Substitutions in a nanobody designed against a nucleotidyl transferase domain protein

The target is a polymerase nucleotidyl transferase domain-containing protein.

Target sequence: MKVDLTSLMAELKEGLQTLYGDRLKGLYLFGSYARHEADEESDVDVLVVLDRVDNYSQEIDRTGQMVSVLSLEHGVTISRVFATEQRWLEDQTMFFLNVREEAVPV

Starting nanobody, numbered sequentially along the chain: QLQLVESGGGLVQAGGSMRLSCAASGFTSNVLMGWHRQAPGKQRELVAKIIGDVTSYDDSVKGRFTISRDNTKNTVYLQMNSLKVEDTAVYYCAAAKQGGDGAILYWGQGTQVTVSS

Here is the predicted structure of the unmutated complex.
Amino acid sequence: MKVDLTSLMAELKEGLQTLYGDRLKGLYLFGSYARHEADEESDVDVLVVLDRVDNYSQEIDRTGQMVSVLSLEHGVTISRVFATEQRWLEDQTMFFLNVREEAVPV
Amino acid sequence: QLQLVESGGGLVQAGGSMRLSCAASGFTSNVLMGWHRQAPGKQRELVAKIIGDVTSYDDSVKGRFTISRDNTKNTVYLQMNSLKVEDTAVYYCAAAKQGGDGAILYWGQGTQVTVSS
């Protein structure tokens, strides 16, 4: 419930920059926090845009400890989705259509 | 089947000591664990965490509280010394585990710590 979103997002971005460097093409908040509809049970939903995603589960594994530490520290579940820059810009599935409507750059 | 159970809370005089335990069942060893607390009328706050061998503390408890872990029992402890009335709160054990596309955060039921003057 006491989520300092500004601090959490800054720490998350710093951690992702360290892990990915130039591969990190964008980071976006979406979902209930981006819509200002979050409650105490809401996840913090983030979209991580990379230059490429050859193995989705590898990117989950690579970020898992960092995301878990931040979740423990801030007392909130952080959910992440990976996409290539091309998918982020061009994918016409309902997920990406909805995320593009509400996403907030970090 | 993943469960956190806190124990060890109760009433203690200011200046006293108390040890809380958190038994983690169904988790693998080396899970990321910590303690939060919630005082009356306040928001829940992180008190201490342990990740591997690295411990970290909120400034308000540094030097007084010690978090430790017994991996053979999957149990995390919070040793609280030099207790102050301001430490009165419900103390919650928390664990973070990777699940799907997110970290899953687990909470215990909480144990009351009351520090009397």
């Amino acid at each position: 419930m006491k989520v300092d979103l500004t601090s959490l997002m800054a720490e998350l971005k710093e951690g992702l920059q360290t892990l990915y460097g130039d591969r990190l093409k964008g980071l976006y908040l979406f979902g209930s926090y981006a819509r200002h509809e979050a409650d105490e049970e809401s996840d913090v939903d983030v979209l991580v845009v990379l230059d490429r995603v050859d193995n989705y589960s590898q990117e989950i594994d690579r970020t898992g400890q960092m995301v878990s530490v931040l979740s423990l520290e801030h007392g909130v579940t952080i959910s992440r989705v990976f996409a290539t820059e091309q998918r982020w810009l061009e994918d016409q599935t309902m997920f990406f259509l909805n995320v593009r409507e509400e996403a907030v750059p970090v | 089947q993943l469960q956190l159970v806190e124990s060890g809370g109760g009433l203690v005089q200011a200046g006293g000591s108390m040890r809380l335990s958190c038994a983690a069942s169904g988790f693998t060893s080396n899970v990321l664990m910590g303690w939060h607390r919630q005082a009356p009328g306040k928001q829940r706050e992180l008190v201490a965490k342990i990740i591997g061998d690295v411990t970290s503390y909120d400034d308000s408890v540094k030097g007084r509280f010690t978090i430790s872990r017994d991996n053979t029992k999957n149990t995390v402890y919070l040793q609280m010394n030099s207790l102050k009335v301001e430490d009165t709160a419900v103390y919650y054990c928390a664990a973070a585990k990777q699940g799907g596309d997110g970290a899953i955060l687990y909470w215990g039921q909480g144990t009351q710590v009351t520090v009397s003057s």

All structures and binding effects described here are computational predictions, not measurements.

The first variant, Q98Y + G102L, is predicted to be tolerated, with binding close to that of the starting design. In the binder's CDR3 loop, Gln98 only grazes the target, whereas Tyr98 lies against the target's helical Gly64, Gln65 and Ser68. Binder Leu102 finds no stable partner. The backbone of binder Leu105 gains a hydrogen bond to target Thr77, but that of Asp101 loses its bonds to target Arg80. These effects may cancel, and the starting design remains the incumbent.

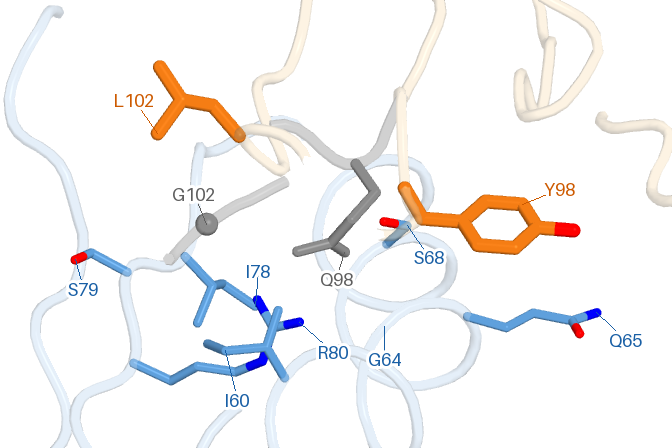
Q98Y + G102L near target Gly64, Gln65, Ser68 and Arg80, with old side chains gray, new ones orange and target residues blue. Here and below, any dashes link polar atoms that lie close in one sampled model; the text follows the consensus of the predictions, so the two can differ.

With M33Q + L105V, computed binding is essentially unchanged. CDR1 position 33 is marginal to the interface with either side chain. In CDR3, shortening Leu105 to valine keeps contact with target Ser71 and Val76 but gives up Leu72 and Gly75. New hydrogen bonds from the binder backbone to target Thr77 and Ser71 may compensate. Neither substitution is kept.

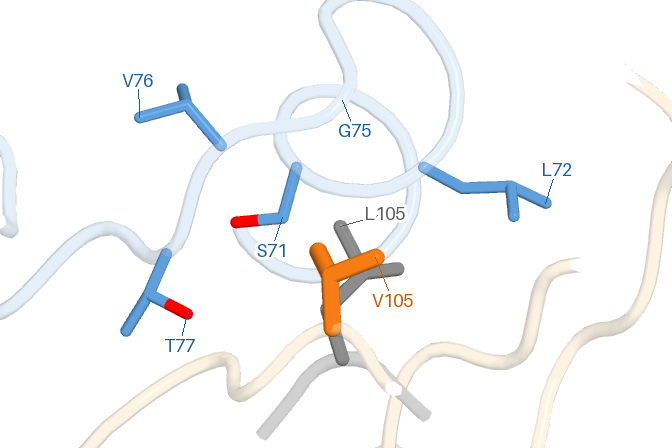
L105V beside target Ser71, Leu72, Gly75, Val76 and Thr77.

Q98Y + A103W is predicted to be severely damaging, and the variant cannot be placed reliably on the target. In the incumbent, binder Ala103 rests against target Ser68 while its backbone pairs with target Ile78. Tryptophan is plausibly too large for this spot between helix and strand, although its effect is not isolated.

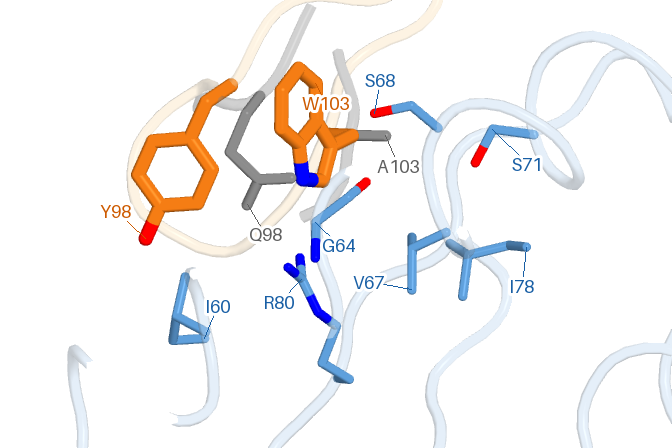
Q98Y + A103W with target Gly64, Val67, Ser68 and Ile78.

Computed binding goes up with D101N, which becomes the incumbent. This CDR3 residue keeps the same backbone hydrogen bonds to target Arg80, and binder Lys49 loses contact with target Leu72, so the contacts do not account for the gain. Removing a negative charge at nearly constant size may lower the cost of shedding water at the interface.

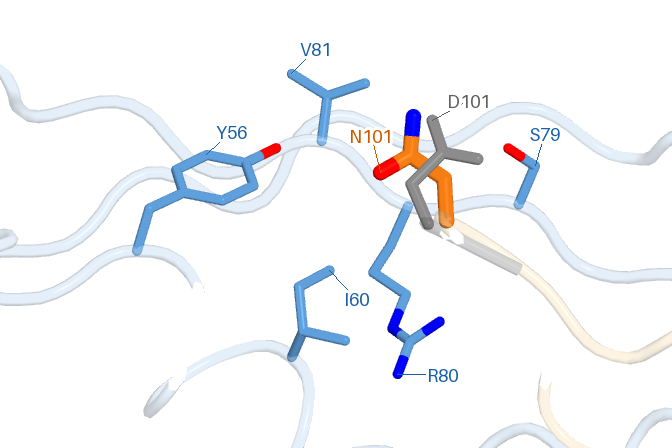
D101N near target Tyr56, Ile60, Ser79 and Arg80.

L105V alone, made on this new incumbent, sends computed binding sharply down. Valine retains target Ser71 and Val76, loses Gly75 and adds a backbone hydrogen bond to Thr77. Other contacts appear too, including a hydrogen bond from binder Gln98 to target Arg80. These changes do not explain so large a drop, and Leu105 stays.

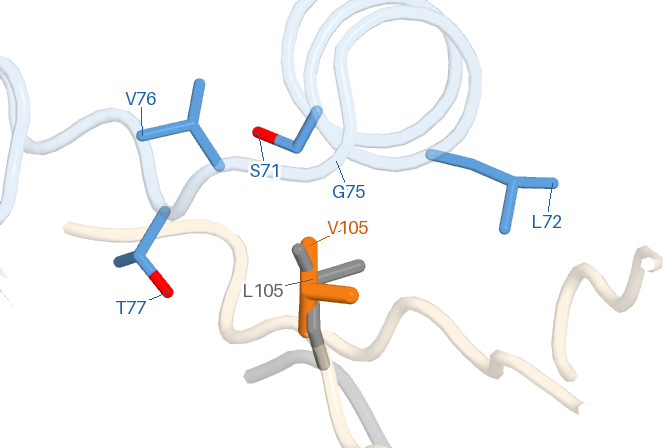
L105V among target Ser71, Gly75, Val76 and Thr77.

The pair G34Y + L105I is predicted to be highly damaging and yields no dependable model of the complex. Binder Gly34, in CDR1, lies just within reach of target Leu72, where an aromatic ring may not fit. Isoleucine also changes the branching of the side chain facing target Ser71, Gly75 and Val76. Either substitution could be responsible.

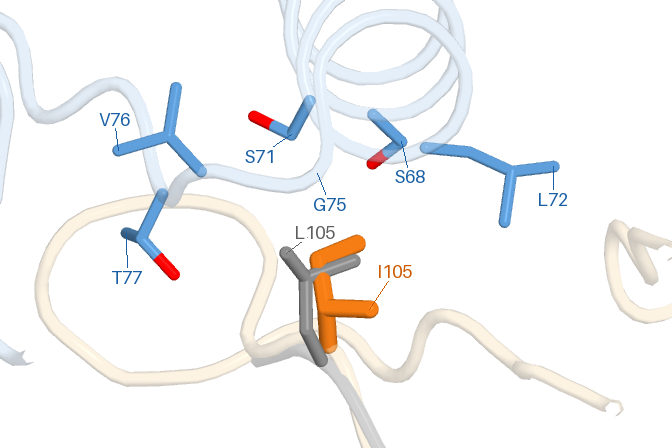
L105I, with the variant overlaid on the earlier design's pose, near target Ser71, Leu72 and Val76.

K97R is predicted to be tolerated, without benefit. Lysine and arginine at this CDR3 position both only skim target Ser68, so exchanging one positive side chain for another leaves the contacts as they are. The incumbent keeps Lys97.

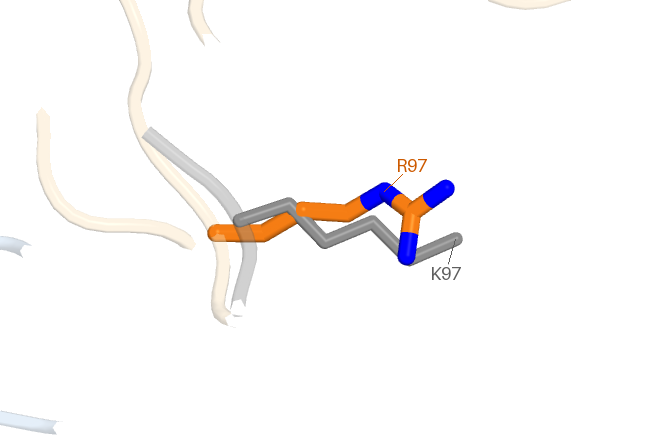
K97R, with no target residue near enough to be drawn.

For Q98E + L105V, computed binding goes down. Binder position 98 trades contact with target Gly64 for a salt bridge to Arg80, while Val105 holds only target Ser71, losing Gly75 and Val76. The charge pair may be too little to offset the reduced packing, and both substitutions are discarded.

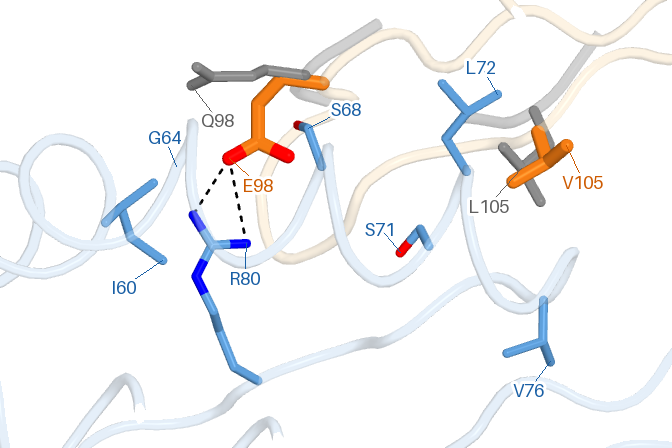
Q98E + L105V with target Gly64, Ser71, Val76 and Arg80.

I51V + G102R is predicted to be strongly advantageous, and both substitutions enter the incumbent. In CDR2, Val51 touches target Val69 as isoleucine does. In CDR3, Gly102 offers almost no contact, whereas Arg102 forms a salt bridge with target loop residue Asp43 and lies against Thr77. Binder Gln98 and Asn101 gain hydrogen bonds to target Arg80 and Tyr56, respectively, although binder Ala103 loses one to target Thr77. The new charge pair is the likeliest source of the gain, but neither substitution is tested alone.

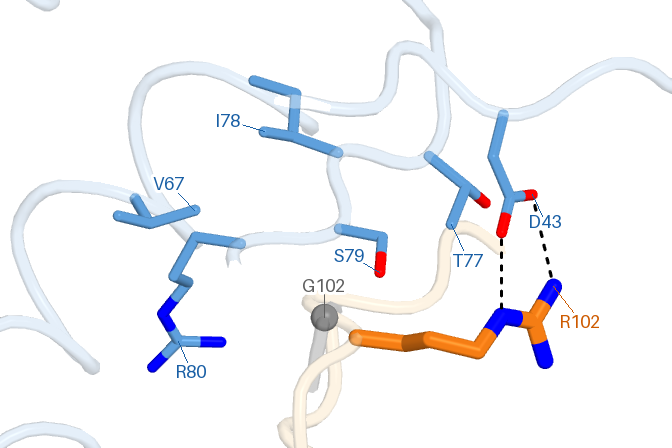
G102R near target Asp43, Thr77, Ile78 and Ser79.

R102K + L105V leaves computed binding about level, so the incumbent stands. Binder Lys102 preserves the salt bridge to target Asp43 and touches Thr77 and Ser79, suggesting that either long, positive side chain can serve here. Binder Val105 exchanges target Leu72 for Ser71 while keeping Gly75 and Val76.

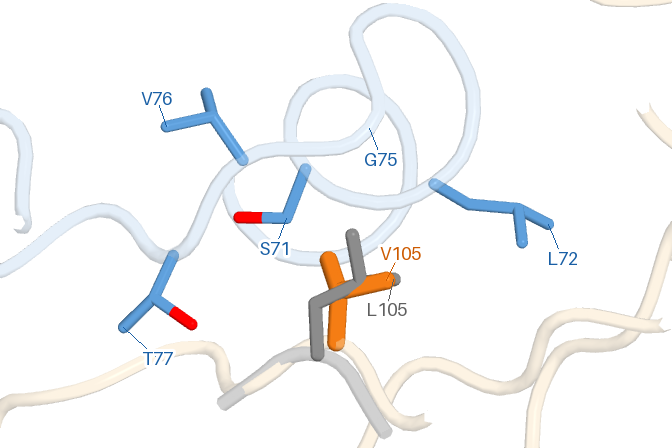
L105V alongside target Ser71, Leu72, Gly75 and Val76.

Computed binding falls steeply with A95R + A96R, and no reliable bound arrangement emerges. At the start of the incumbent's CDR3, Ala95 brushes target Leu72 and Ala96 sits against target Ser68. Two long, charged side chains probably cannot be accommodated so close to an uncharged stretch of helix.

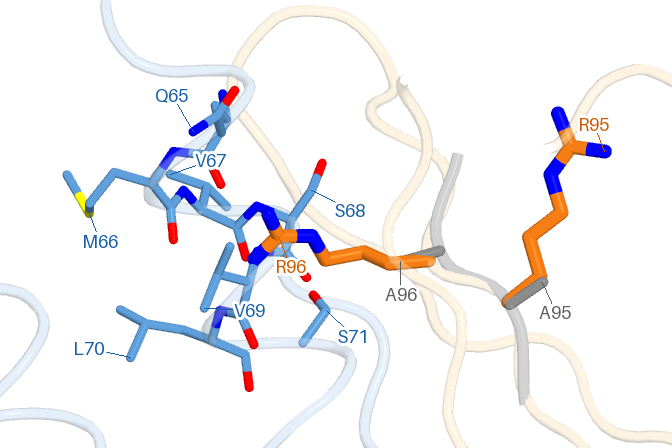
A95R + A96R, overlaid on the earlier design's pose, beside target residues Gln65 to Ser71.

G100N + A103K is predicted to be very damaging, again without a trustworthy model of the complex. Binder Gly100 has little contact, but Ala103 nestles against target Val67 and Ser68, with backbone hydrogen bonds to Ser71 and Ile78. Lysine would bring bulk and charge into that confined site. Replacing the glycine could also strain the loop.

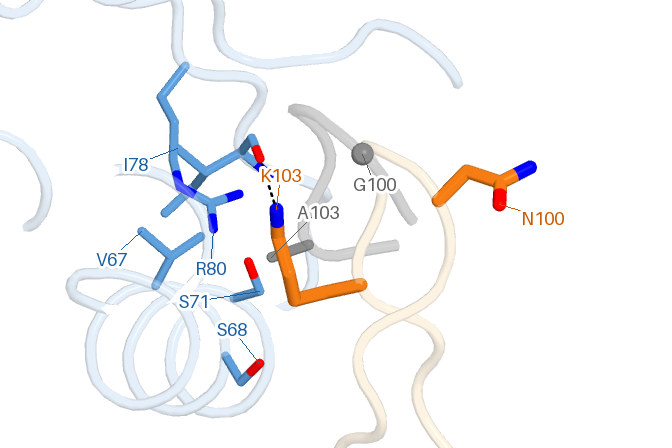
G100N + A103K with target Val67, Ser68, Ile78 and Arg80.

With G34A + Q98Y, computed binding goes far down. This happens despite added packing, of binder Ala34 against target Leu72 and of binder Tyr98 against target Gly64, Gln65 and Ser68. Position 98 gives up target Ile60 and its hydrogen bond to Arg80, and binder Asn101 switches a hydrogen bond from target Tyr56 to Ser79. Disturbance of this polar network or crowding at position 34 may outweigh the new contacts.

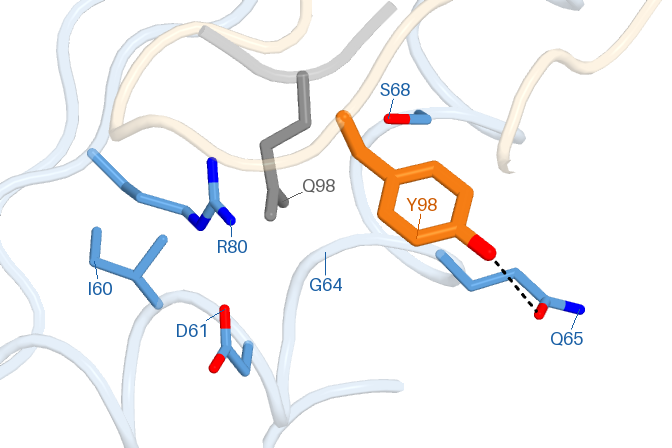
Q98Y near target Ile60, Gly64, Gln65, Ser68 and Arg80.

The prediction for G100R + I104V is strongly damaging. Neither CDR3 position makes appreciable contact before or after the change, but binder Asn101 loses its hydrogen bond to target Tyr56 and its packing against Arg80. Glycine can adopt backbone angles that other residues disfavor, so Gly100 may help to position its neighbor. The incumbent is retained.

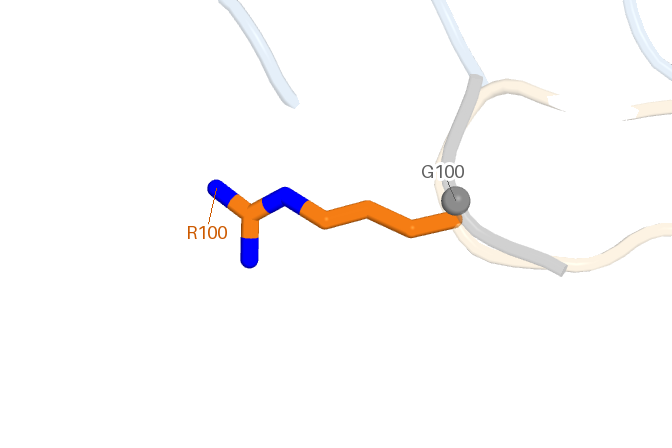
G100R, with no target residue close enough to appear.

N101D + R102N lowers computed binding markedly. Binder Asn102 hydrogen-bonds to target Ser79 but cannot replace the salt bridge to Asp43. Binder Asp101 touches target Ile60 and keeps a backbone hydrogen bond to Arg80, yet loses the main-chain pairing with that residue and the bond to Tyr56. The result fits a preference for a neutral residue at binder position 101 and a positive one at 102.

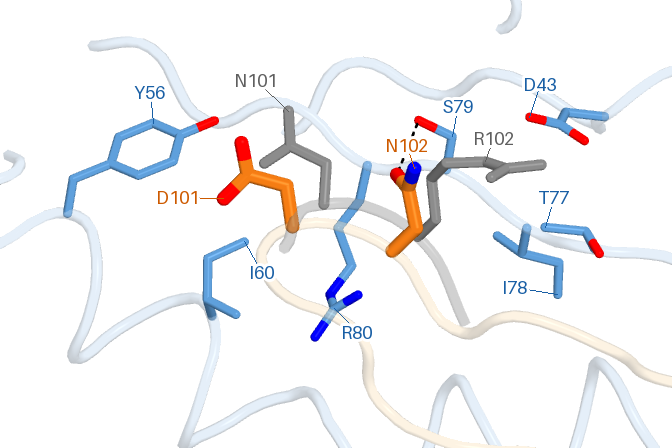
N101D + R102N with target Asp43, Tyr56, Ser79 and Arg80.

A103V + L105V is predicted to be advantageous and becomes the incumbent. Binder Val103 keeps alanine's backbone hydrogen bonds and its packing against target Val67 and Ser68, and now packs against Ser71 as well. Binder Val105 shifts from target Leu72 to Ser71 and loses its backbone bond to Thr77, while the backbone of binder Gly100 gains one to target Arg80. A slightly larger nonpolar residue at 103 may fill the site better, although the two valines could be acting together.

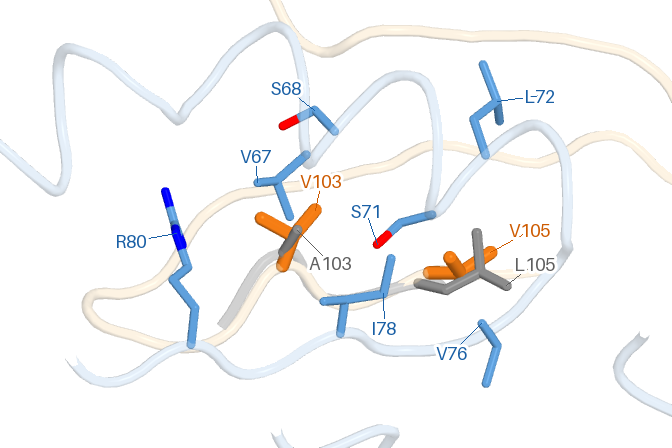
A103V + L105V beside target Val67, Ser68, Ser71, Val76 and Ile78.

On its own, I104V is predicted to be tolerated, and it is not adopted. Either side chain only grazes target Thr77. Binder Gln43 and Arg102 lose packing against target Lys2 and Thr77, respectively, at no evident cost. This points to G100R as the likelier cause of the drop with G100R + I104V, though the incumbent has since changed.

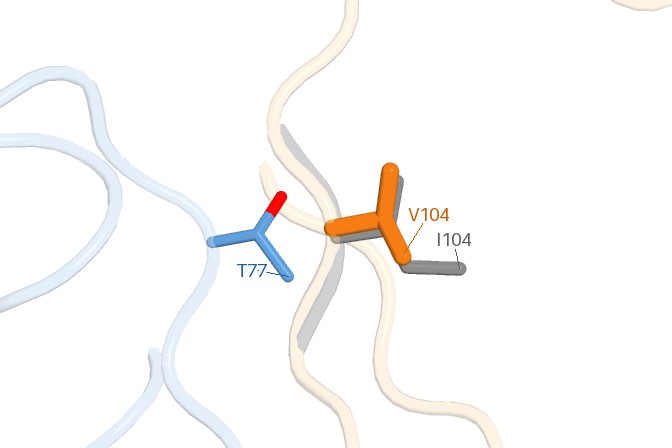
I104V next to target Thr77.

Computed binding goes down with L32P + Q98L, and neither is kept. In CDR1, Pro32 retains target Ser68 but loses leucine's contact with Val69. Binder Leu98 lies against target Ile60 and Gly64 but cannot make glutamine's hydrogen bond to Arg80. Binder Val103 also loses its backbone bond to target Ser71. Any of these losses may contribute.

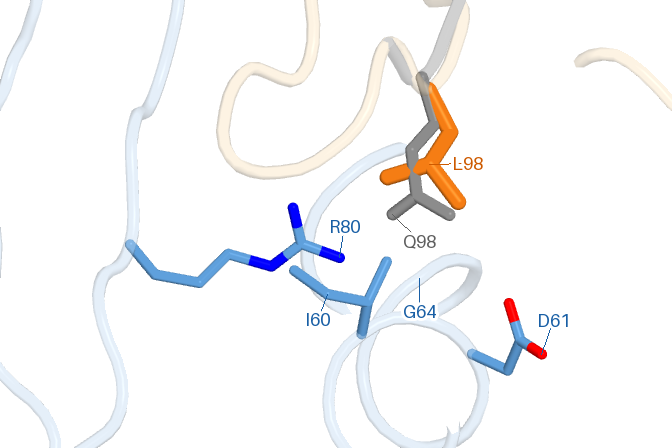
Q98L near target Ile60, Asp61, Gly64 and Arg80.

The best design overall carries I51V + D101N + G102R + A103V + L105V. Its interface is modelled with confidence, and its predicted binding is far stronger than that of the starting nanobody.

Final sequence: QLQLVESGGGLVQAGGSMRLSCAASGFTSNVLMGWHRQAPGKQRELVAKIVGDVTSYDDSVKGRFTISRDNTKNTVYLQMNSLKVEDTAVYYCAAAKQGGNRVIVYWGQGTQVTVSS

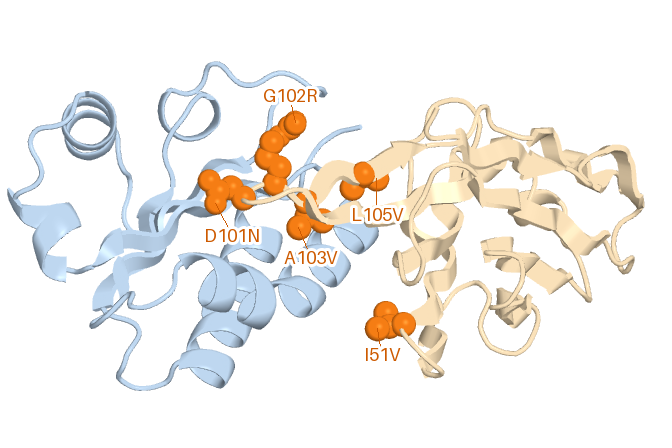
The whole final complex, with the target pale blue, the binder pale orange and side chains that differ from the start as orange spheres.

Against this target, the predictions favor a CDR3 whose backbone pairs, at positions 101 and 103, with the target strand at Arg80 and Ile78. They favor neutral asparagine over aspartate at 101, arginine or lysine at 102 to reach target Asp43, and a small nonpolar residue at 103 against target Val67, Ser68 and Ser71. An aliphatic residue at binder position 105 covers target Gly75 and Val76, but the choice depends on context: valine is very damaging in its only isolated test, yet appears in the best design. Outside CDR3, binder Leu32 and Val51 supply nonpolar packing against target Val69, binder His36 hydrogen-bonds to the backbone of target Leu72, and binder Lys49 forms a salt bridge with target Glu73.

The predictions also favor keeping binder Gly34, Gly100 and Gln98, the last for its hydrogen bond to target Arg80, while positions 97 and 104 accept conservative changes. On the evidence of paired substitutions, the changes to avoid are bulky or charged side chains at binder positions 95, 96 and 103, and loss of the positive charge at 102.